# A nanobody against a bacterial DUF433 domain-containing protein

The starting design is a nanobody that sits across loops and helices of a bacterial DUF433 domain-containing protein, with CDR3 supplying much of the contact.

Target sequence: MFQPTQYNLIQKTPGVCGGNARIRDTRIPVWTLVSFRQQGVSEQELLENYPGLNQQDLTAAWSYYAQHSAEIDQIIADDN

Starting nanobody: QVQLQESGGGLVQAGGSLRLSCAASGTFYKIYVMGWYRQAPGKERELVASITSHGNTYYADSVKGRFTISRDNAKNTVYLQMNSLKPEDTAVYYCAVEAFLSPYSAGFDEYWGQGTQVTVSS

Backbone model:
Amino acid sequence: MFQPTQYNLIQKTPGVCGGNARIRDTRIPVWTLVSFRQQGVSEQELLENYPGLNQQDLTAAWSYYAQHSAEIDQIIADDN
Amino acid sequence: QVQLQESGGGLVQAGGSLRLSCAASGTFYKIYVMGWYRQAPGKERELVASITSHGNTYYADSVKGRFTISRDNAKNTVYLQMNSLKPEDTAVYYCAVEAFLSPYSAGFDEYWGQGTQVTVSS
């Protein structure tokens, strides 16, 4: 394998999801996935409810959160 | 499902002002993002301005300082105040929203208005 195929798994686009980090070209932001995990929703439940997502997407979201927790935590707090 | 009703477009002289309005109605849990896009003939549609339910705004560089986006959450209505209009602002302006349809949604659904023409004469 010469290049990872995951470079665009998390992207920000002005106006889409408020400009927040999102999964690929979907309208599923990282912050909603993180918020559901914090409320106890399992990865299996997320994948079942969103068939267009896969485990690779979730792993990318958690990796993004681990590196950008202050950003994501603030967005979650603002939504509450 | 969300329906969008736009108003406020028209013909105006360069240097003038217009105020666009877009009211959202229908069945939804929460409208998170409201915004305005525009498309001039022969050009791609571009984001003009957006505002989140918490008041966070974005403006395209070409309109900063001239356009102001605002929203009234109680009326689910977004406004675009357009001042110091230039002929290059001539376009069809589209209202767009992102909404949660239930409190258990991880992703947003997107809805678009029909568009309203803004023509700025020199």
């Amino acid at each position: 394998m010469f290049q990872p195929t995951q470079y665009n798994l998390i992207q920000k686009t002005p106006g889409v999801c408020g400009g927040n980090a999102r999964i690929r070209d979907t309208r599923i932001p990282v912050w909603t996935l993180v918020s559901f995990r914090q409320q106890g929703v399992s990865e299996q439940e997320l994948l079942e409810n969103y068939p267009g997502l896969n485990q690779q997407d979730l792993t990318a979201a958690w990796s993004y959160y681990a590196q950008h927790s202050a950003e994501i935590d603030q967005i979650i707090a603002d939504d509450n | 499902q969300v329906q969008l009703q736009e108003s406020g477009g028209g013909l105006v002289q360069a240097g003038g002002s217009l105020r666009l309005s877009c009211a959202a109605s229908g069945t939804f849990y929460k409208i998170y993002v409201m915004g305005w896009y525009r498309q001039a003939p022969g050009k791609e549609r571009e984001l003009v301005a957006s505002i989140t339910s918490h008041g966070n705004t974005y403006y395209a560089d070409s309109v900063k300082g001239r356009f102001t986006i605002s929203r009234d959450n109680a009326k689910n209505t977004v406004y675009l105040q357009m001042n110091s209009l230039k002929p290059e602002d001539t376009a069809v302006y589209y209202c767009a929203v992102e909404a949660f349809l239930s409190p258990y949604s991880a992703g947003f659904d997107e809805y678009w208005g029909q568009g309203t023409q803004v023509t700025v004469s020199s």

Numbering is sequential along each chain, not by an antibody scheme. CDR3 reaches from target Val16, Cys17 and Arg27 across to Phe36 and Tyr50. CDR1 meets target Cys17, Asn20 and Asp79, while CDR2 touches Asp78, Asp79 and, alongside the framework, Pro14. Nothing here is measured: the structures are predicted, and every effect on binding is judged from a prediction model's rating of the interface. Each variant is compared with the parent sequence, the best design up to that point.

1. Proline goes in place of Val33, a CDR1 residue resting against target Cys17. This is expected to reduce affinity sharply. The variant has no reliable placement on the target, perhaps because proline removes a backbone NH and constrains the base of the loop.

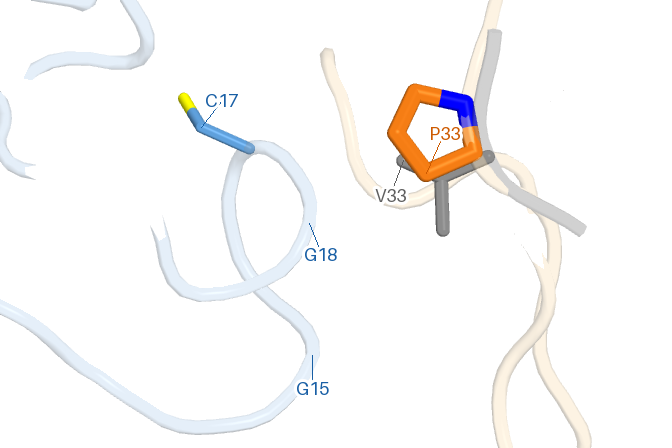
Proline (orange) in place of Val33 (gray), overlaid on the parent's pose, with target Gly15, Cys17 and Gly18 in blue. Here and below, any dashes link polar atoms that lie close in one sampled model; the text goes by what most predictions agree on, which may be fewer bonds.

2. In CDR3, serine takes the place of Tyr104, whose backbone hydrogen-bonds to target Tyr50. The variant is a poorer predicted binder, and its docking is uncertain. Serine could make the same backbone bond, so the contact alone does not explain the loss.

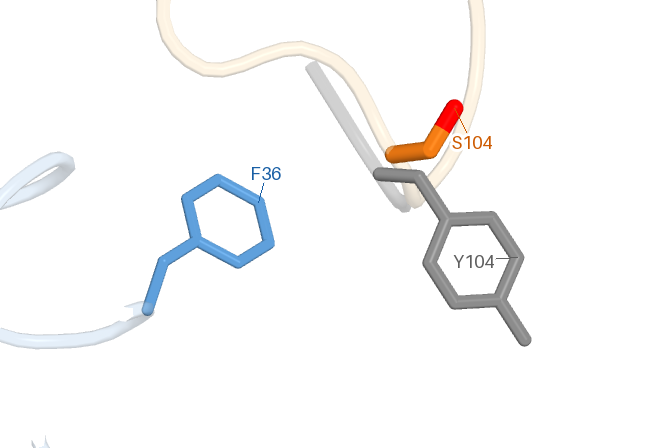
Serine in place of Tyr104, with target Phe36.

3. Valine goes in place of Gly107, where CDR3 grazes target Arg27, Ile28, Pro29 and Tyr50. The mutation is computed to be unfavorable. Valine does lie against Arg27, Ile28 and Tyr50, but the loop may need glycine's small size or backbone freedom more than extra contact.

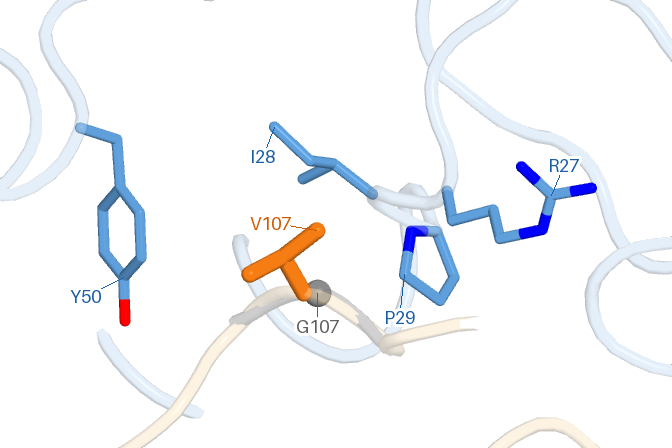
Valine in place of Gly107, with target Arg27, Ile28, Pro29 and Tyr50.

4. Next is serine in place of CDR3 Ala106, which touches target Phe36 and Tyr50 and hydrogen-bonds through its backbone to Thr32 and Tyr50. By the score, this variant is far inferior. No convincing binding mode emerges, possibly because a hydroxyl is costly to bury among aromatic rings.

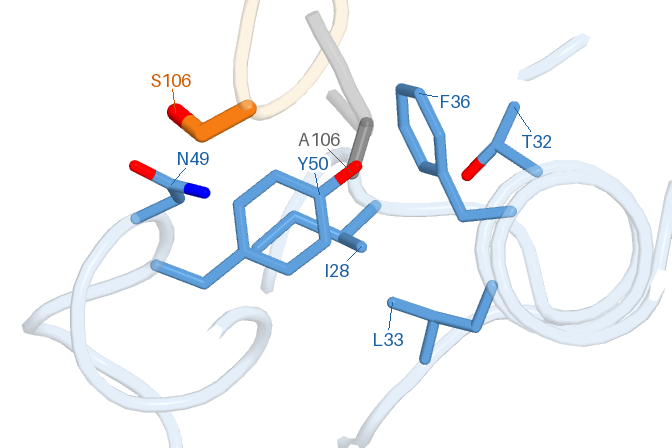
Serine in place of Ala106, with target Thr32, Phe36 and Tyr50.

5. Asparagine stands in place of the nanobody's Ser50, a CDR2 residue just brushing target Gly15. A large reduction in affinity is expected. The complex cannot be modelled with confidence; there may be too little room beside the target loop for a larger amide.

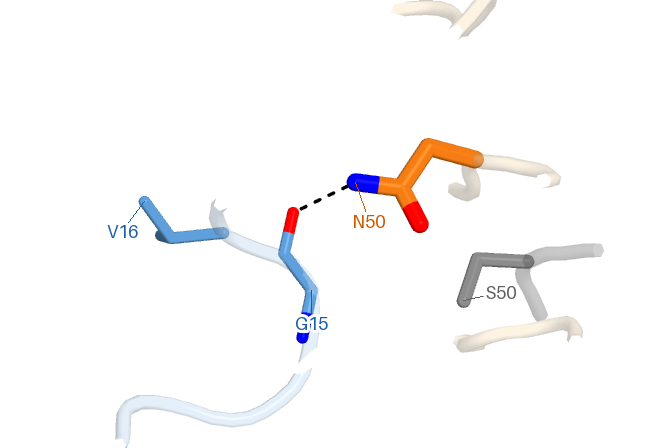
Asparagine in place of Ser50, with target Gly15 and Val16.

6. Valine goes in place of Ala106, whose methyl group sits by target Phe36 and Tyr50. This is expected to enhance affinity, and the variant becomes the parent sequence. Valine keeps both aromatic contacts and reaches target Ile28 and Leu33; the backbone bond to Thr32 survives, though that to Tyr50 does not. Taken with the serine result, this suggests a hydrophobic pocket that alanine only partly fills.

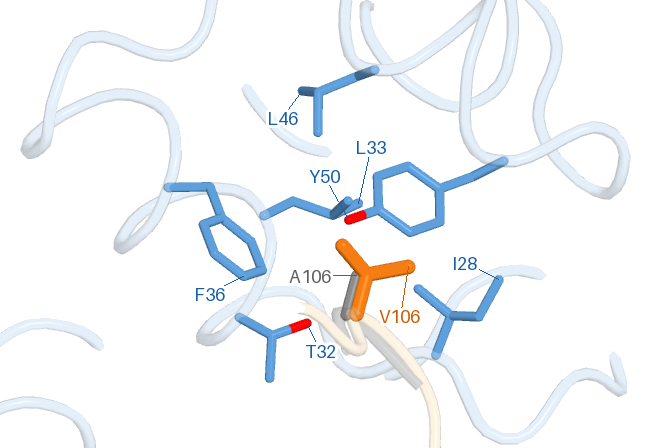
Valine in place of Ala106, with target Ile28, Leu33, Phe36 and Tyr50.

7. Lysine takes the place of Gly107, now in glancing contact with target Arg27, Ile28 and Pro29. The result is a much poorer predicted binder, with no dependable pose. As with valine here, bulk is a likely problem, and a positive charge near Arg27 may compound it.

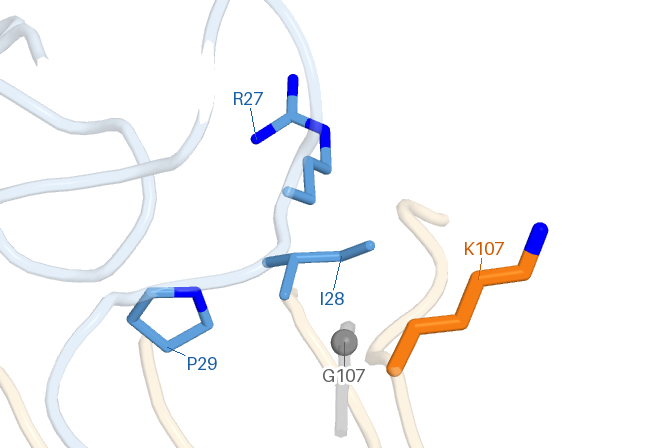
Lysine in place of Gly107, overlaid on the parent's pose, with target Arg27, Ile28 and Pro29.

8. Leucine goes in place of CDR3 Glu110, which lies against target Arg27 and forms a salt bridge with it. The mutation is computed to be favorable and is carried forward. Leucine gives up the charge pairing but still contacts the arginine. With the nanobody's Glu98 also positioned to pair with Arg27, nonpolar contact may be worth more here than another acid.

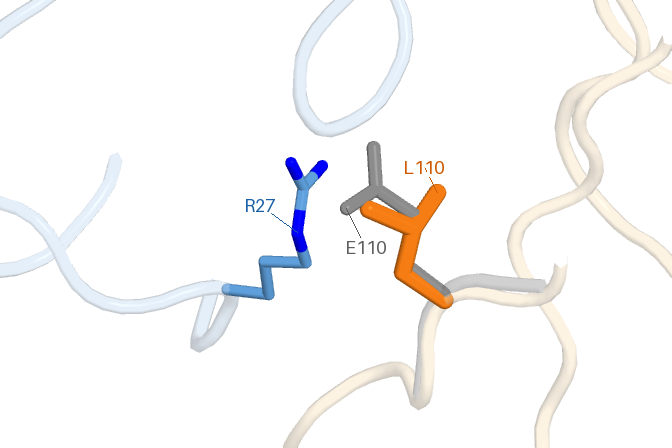
Leucine in place of Glu110, with target Arg27.

9. In CDR1, aspartate takes the place of Tyr32, which hydrogen-bonds to target Asn20. Predicted affinity is about the same, and the parent sequence stays. Aspartate finds no lasting partner, and nanobody His54 loses contact with target Asp79, suggesting that neither lost interaction is essential.

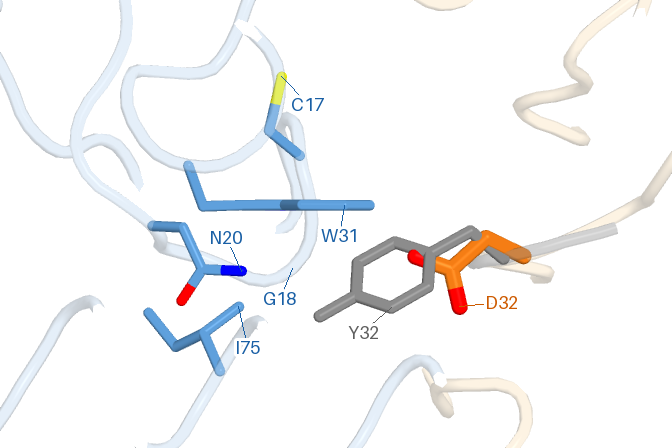
Aspartate in place of Tyr32, with target Cys17, Asn20 and Trp31.

10. Glutamine stands in place of Tyr58, a CDR2 residue leaning on target Pro14. The variant is roughly level by the score and is not kept. Glutamine retains that contact and hydrogen-bonds to the backbone of target Gly15, which framework Leu47 now also touches. These additions may simply offset the loss of the ring.

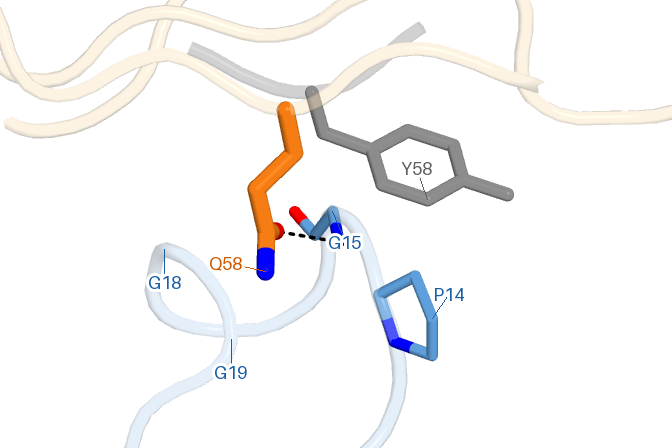
Glutamine in place of Tyr58, with target Pro14 and Gly15.

11. Valine goes in place of Tyr32, the hydrogen-bond partner of target Asn20. This is computed to be strongly unfavorable. Valine makes no consistent target contact, and neighboring Val33 comes away from target Cys17. Since aspartate also gives up the Asn20 bond, the likelier cause is that a β-branched residue disturbs CDR1.

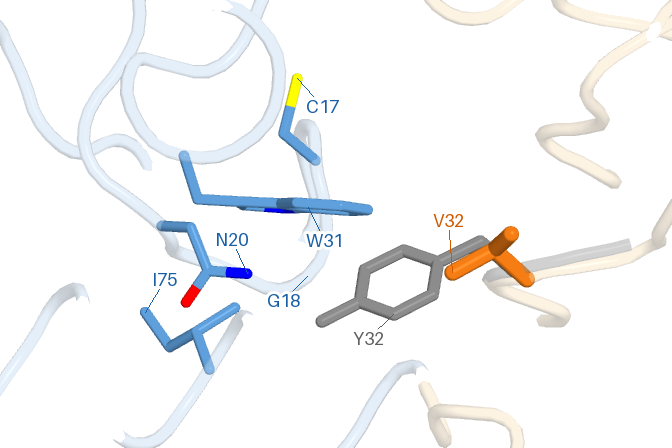
Valine in place of Tyr32, with target Cys17, Asn20 and Trp31.

12. Leucine takes the place of CDR3 Phe108, which contacts target Cys17 and Pro29 and shares a backbone-to-backbone hydrogen bond with Arg27. This variant is a far better predicted binder and becomes the parent sequence. Leucine keeps the Cys17 contact and the backbone bond but leaves Pro29, while nanobody Tyr32 now meets target Trp31. The smaller side chain may let CDR1 and CDR3 settle more snugly onto the target.

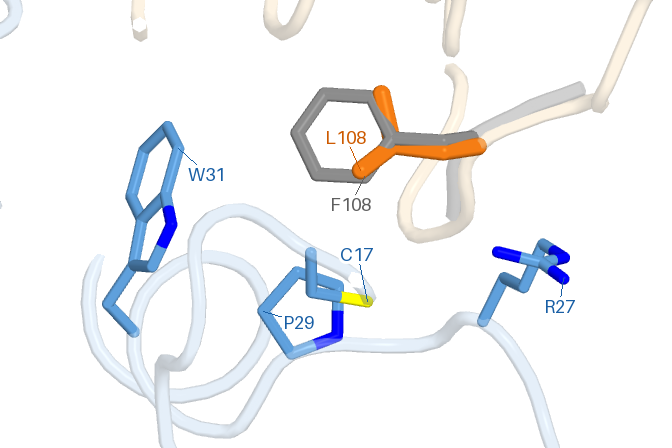
Leucine in place of Phe108, with target Cys17, Arg27, Pro29 and Trp31.

13. Valine goes in place of Leu110, which rests on target Arg27. Little change in affinity is expected, so leucine stays. Valine touches the same arginine, which suggests that either aliphatic side chain is enough.

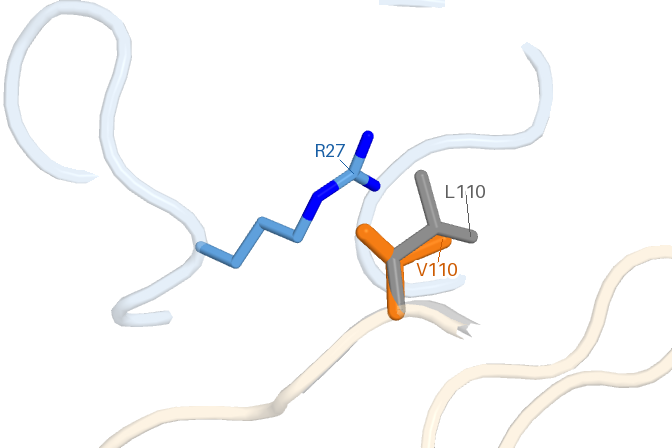
Valine in place of Leu110, with target Arg27.

14. Aspartate stands in place of CDR1 Lys30, which forms a salt bridge with target Asp79 and hydrogen-bonds to its backbone. The mutation is computed to be about neutral and is not adopted. Like charges now sit close together, so the contacts do not explain the tolerance; Asp79, near the chain's end, may be free to adjust.

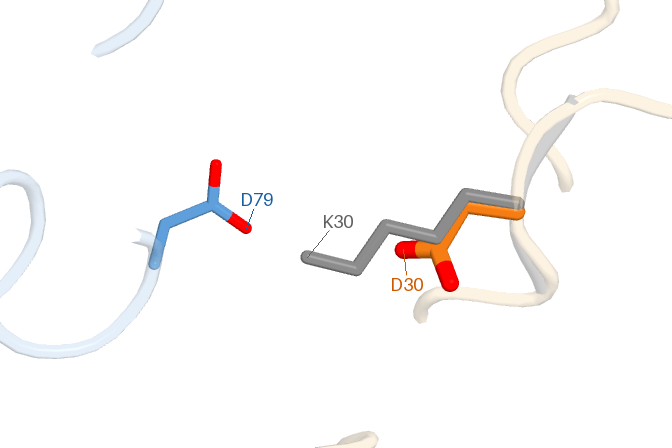
Aspartate in place of Lys30, with target Asp79.

15. Asparagine goes in place of Ser53, a CDR2 residue with no persistent target contact. The variant is neither clearly superior nor inferior by the score, and serine remains. Asparagine only skims target Asp79, probably too lightly to matter.

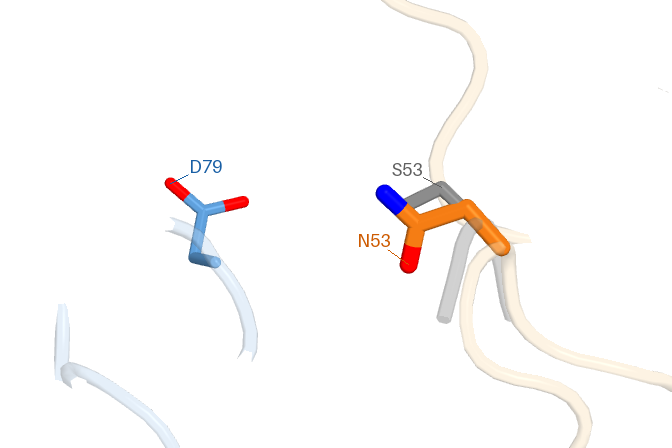
Asparagine in place of Ser53, with target Asp79.

16. Glutamine takes the place of Val33, which sits against target Cys17. It gives a comparable predicted binder, leaving the parent sequence unchanged. Glutamine contacts target Gly15 instead and hydrogen-bonds to the backbones of Gly15 and Gly18. This looks like an even trade, and fits the idea that proline's difficulty here lies in its backbone.

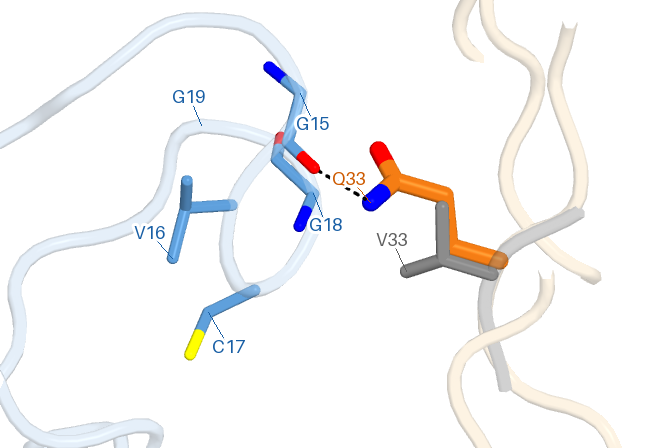
Glutamine in place of Val33, with target Gly15, Cys17 and Gly18.

The best design carries valine in place of Ala106, leucine in place of Phe108 and leucine in place of Glu110. It is a far better predicted binder than the starting nanobody, and its interface is modelled with confidence.

Final nanobody: QVQLQESGGGLVQAGGSLRLSCAASGTFYKIYVMGWYRQAPGKERELVASITSHGNTYYADSVKGRFTISRDNAKNTVYLQMNSLKPEDTAVYYCAVEAFLSPYSVGLDLYWGQGTQVTVSS

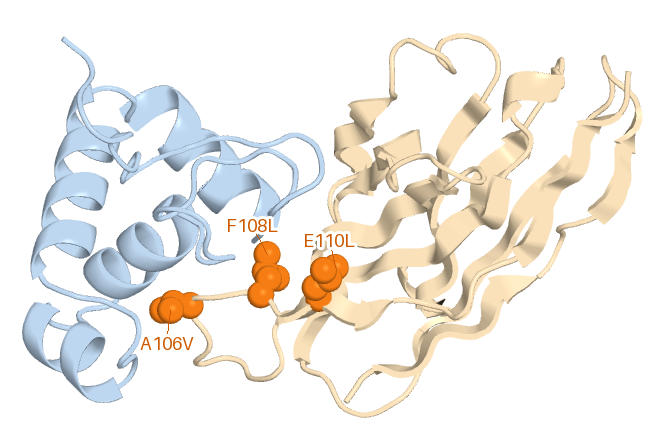
The final complex, with the target pale blue, the nanobody pale orange and the mutated side chains as orange spheres.

Against this target, the predictions favor an interface carried by CDR3, with modestly sized aliphatic side chains: valine at 106 among target Ile28, Leu33, Phe36 and Tyr50, leucine at 108 against Cys17, and leucine or valine at 110 on Arg27. The loop's backbone hydrogen-bonds to target Arg27, Thr32 and Tyr50. Nanobody Glu98 pairs with Arg27, and Phe100 lies on target Trp31 and Thr32, though neither is tested by mutation.

Elsewhere on the nanobody, the predictions favor keeping Gly107, Tyr104 and Ser50, and avoiding serine at 106, proline at 33 and valine at 32. Positions 30, 32, 33, 53 and 58 accept the polar replacements tried, but without a clear computed gain, even where new hydrogen bonds form.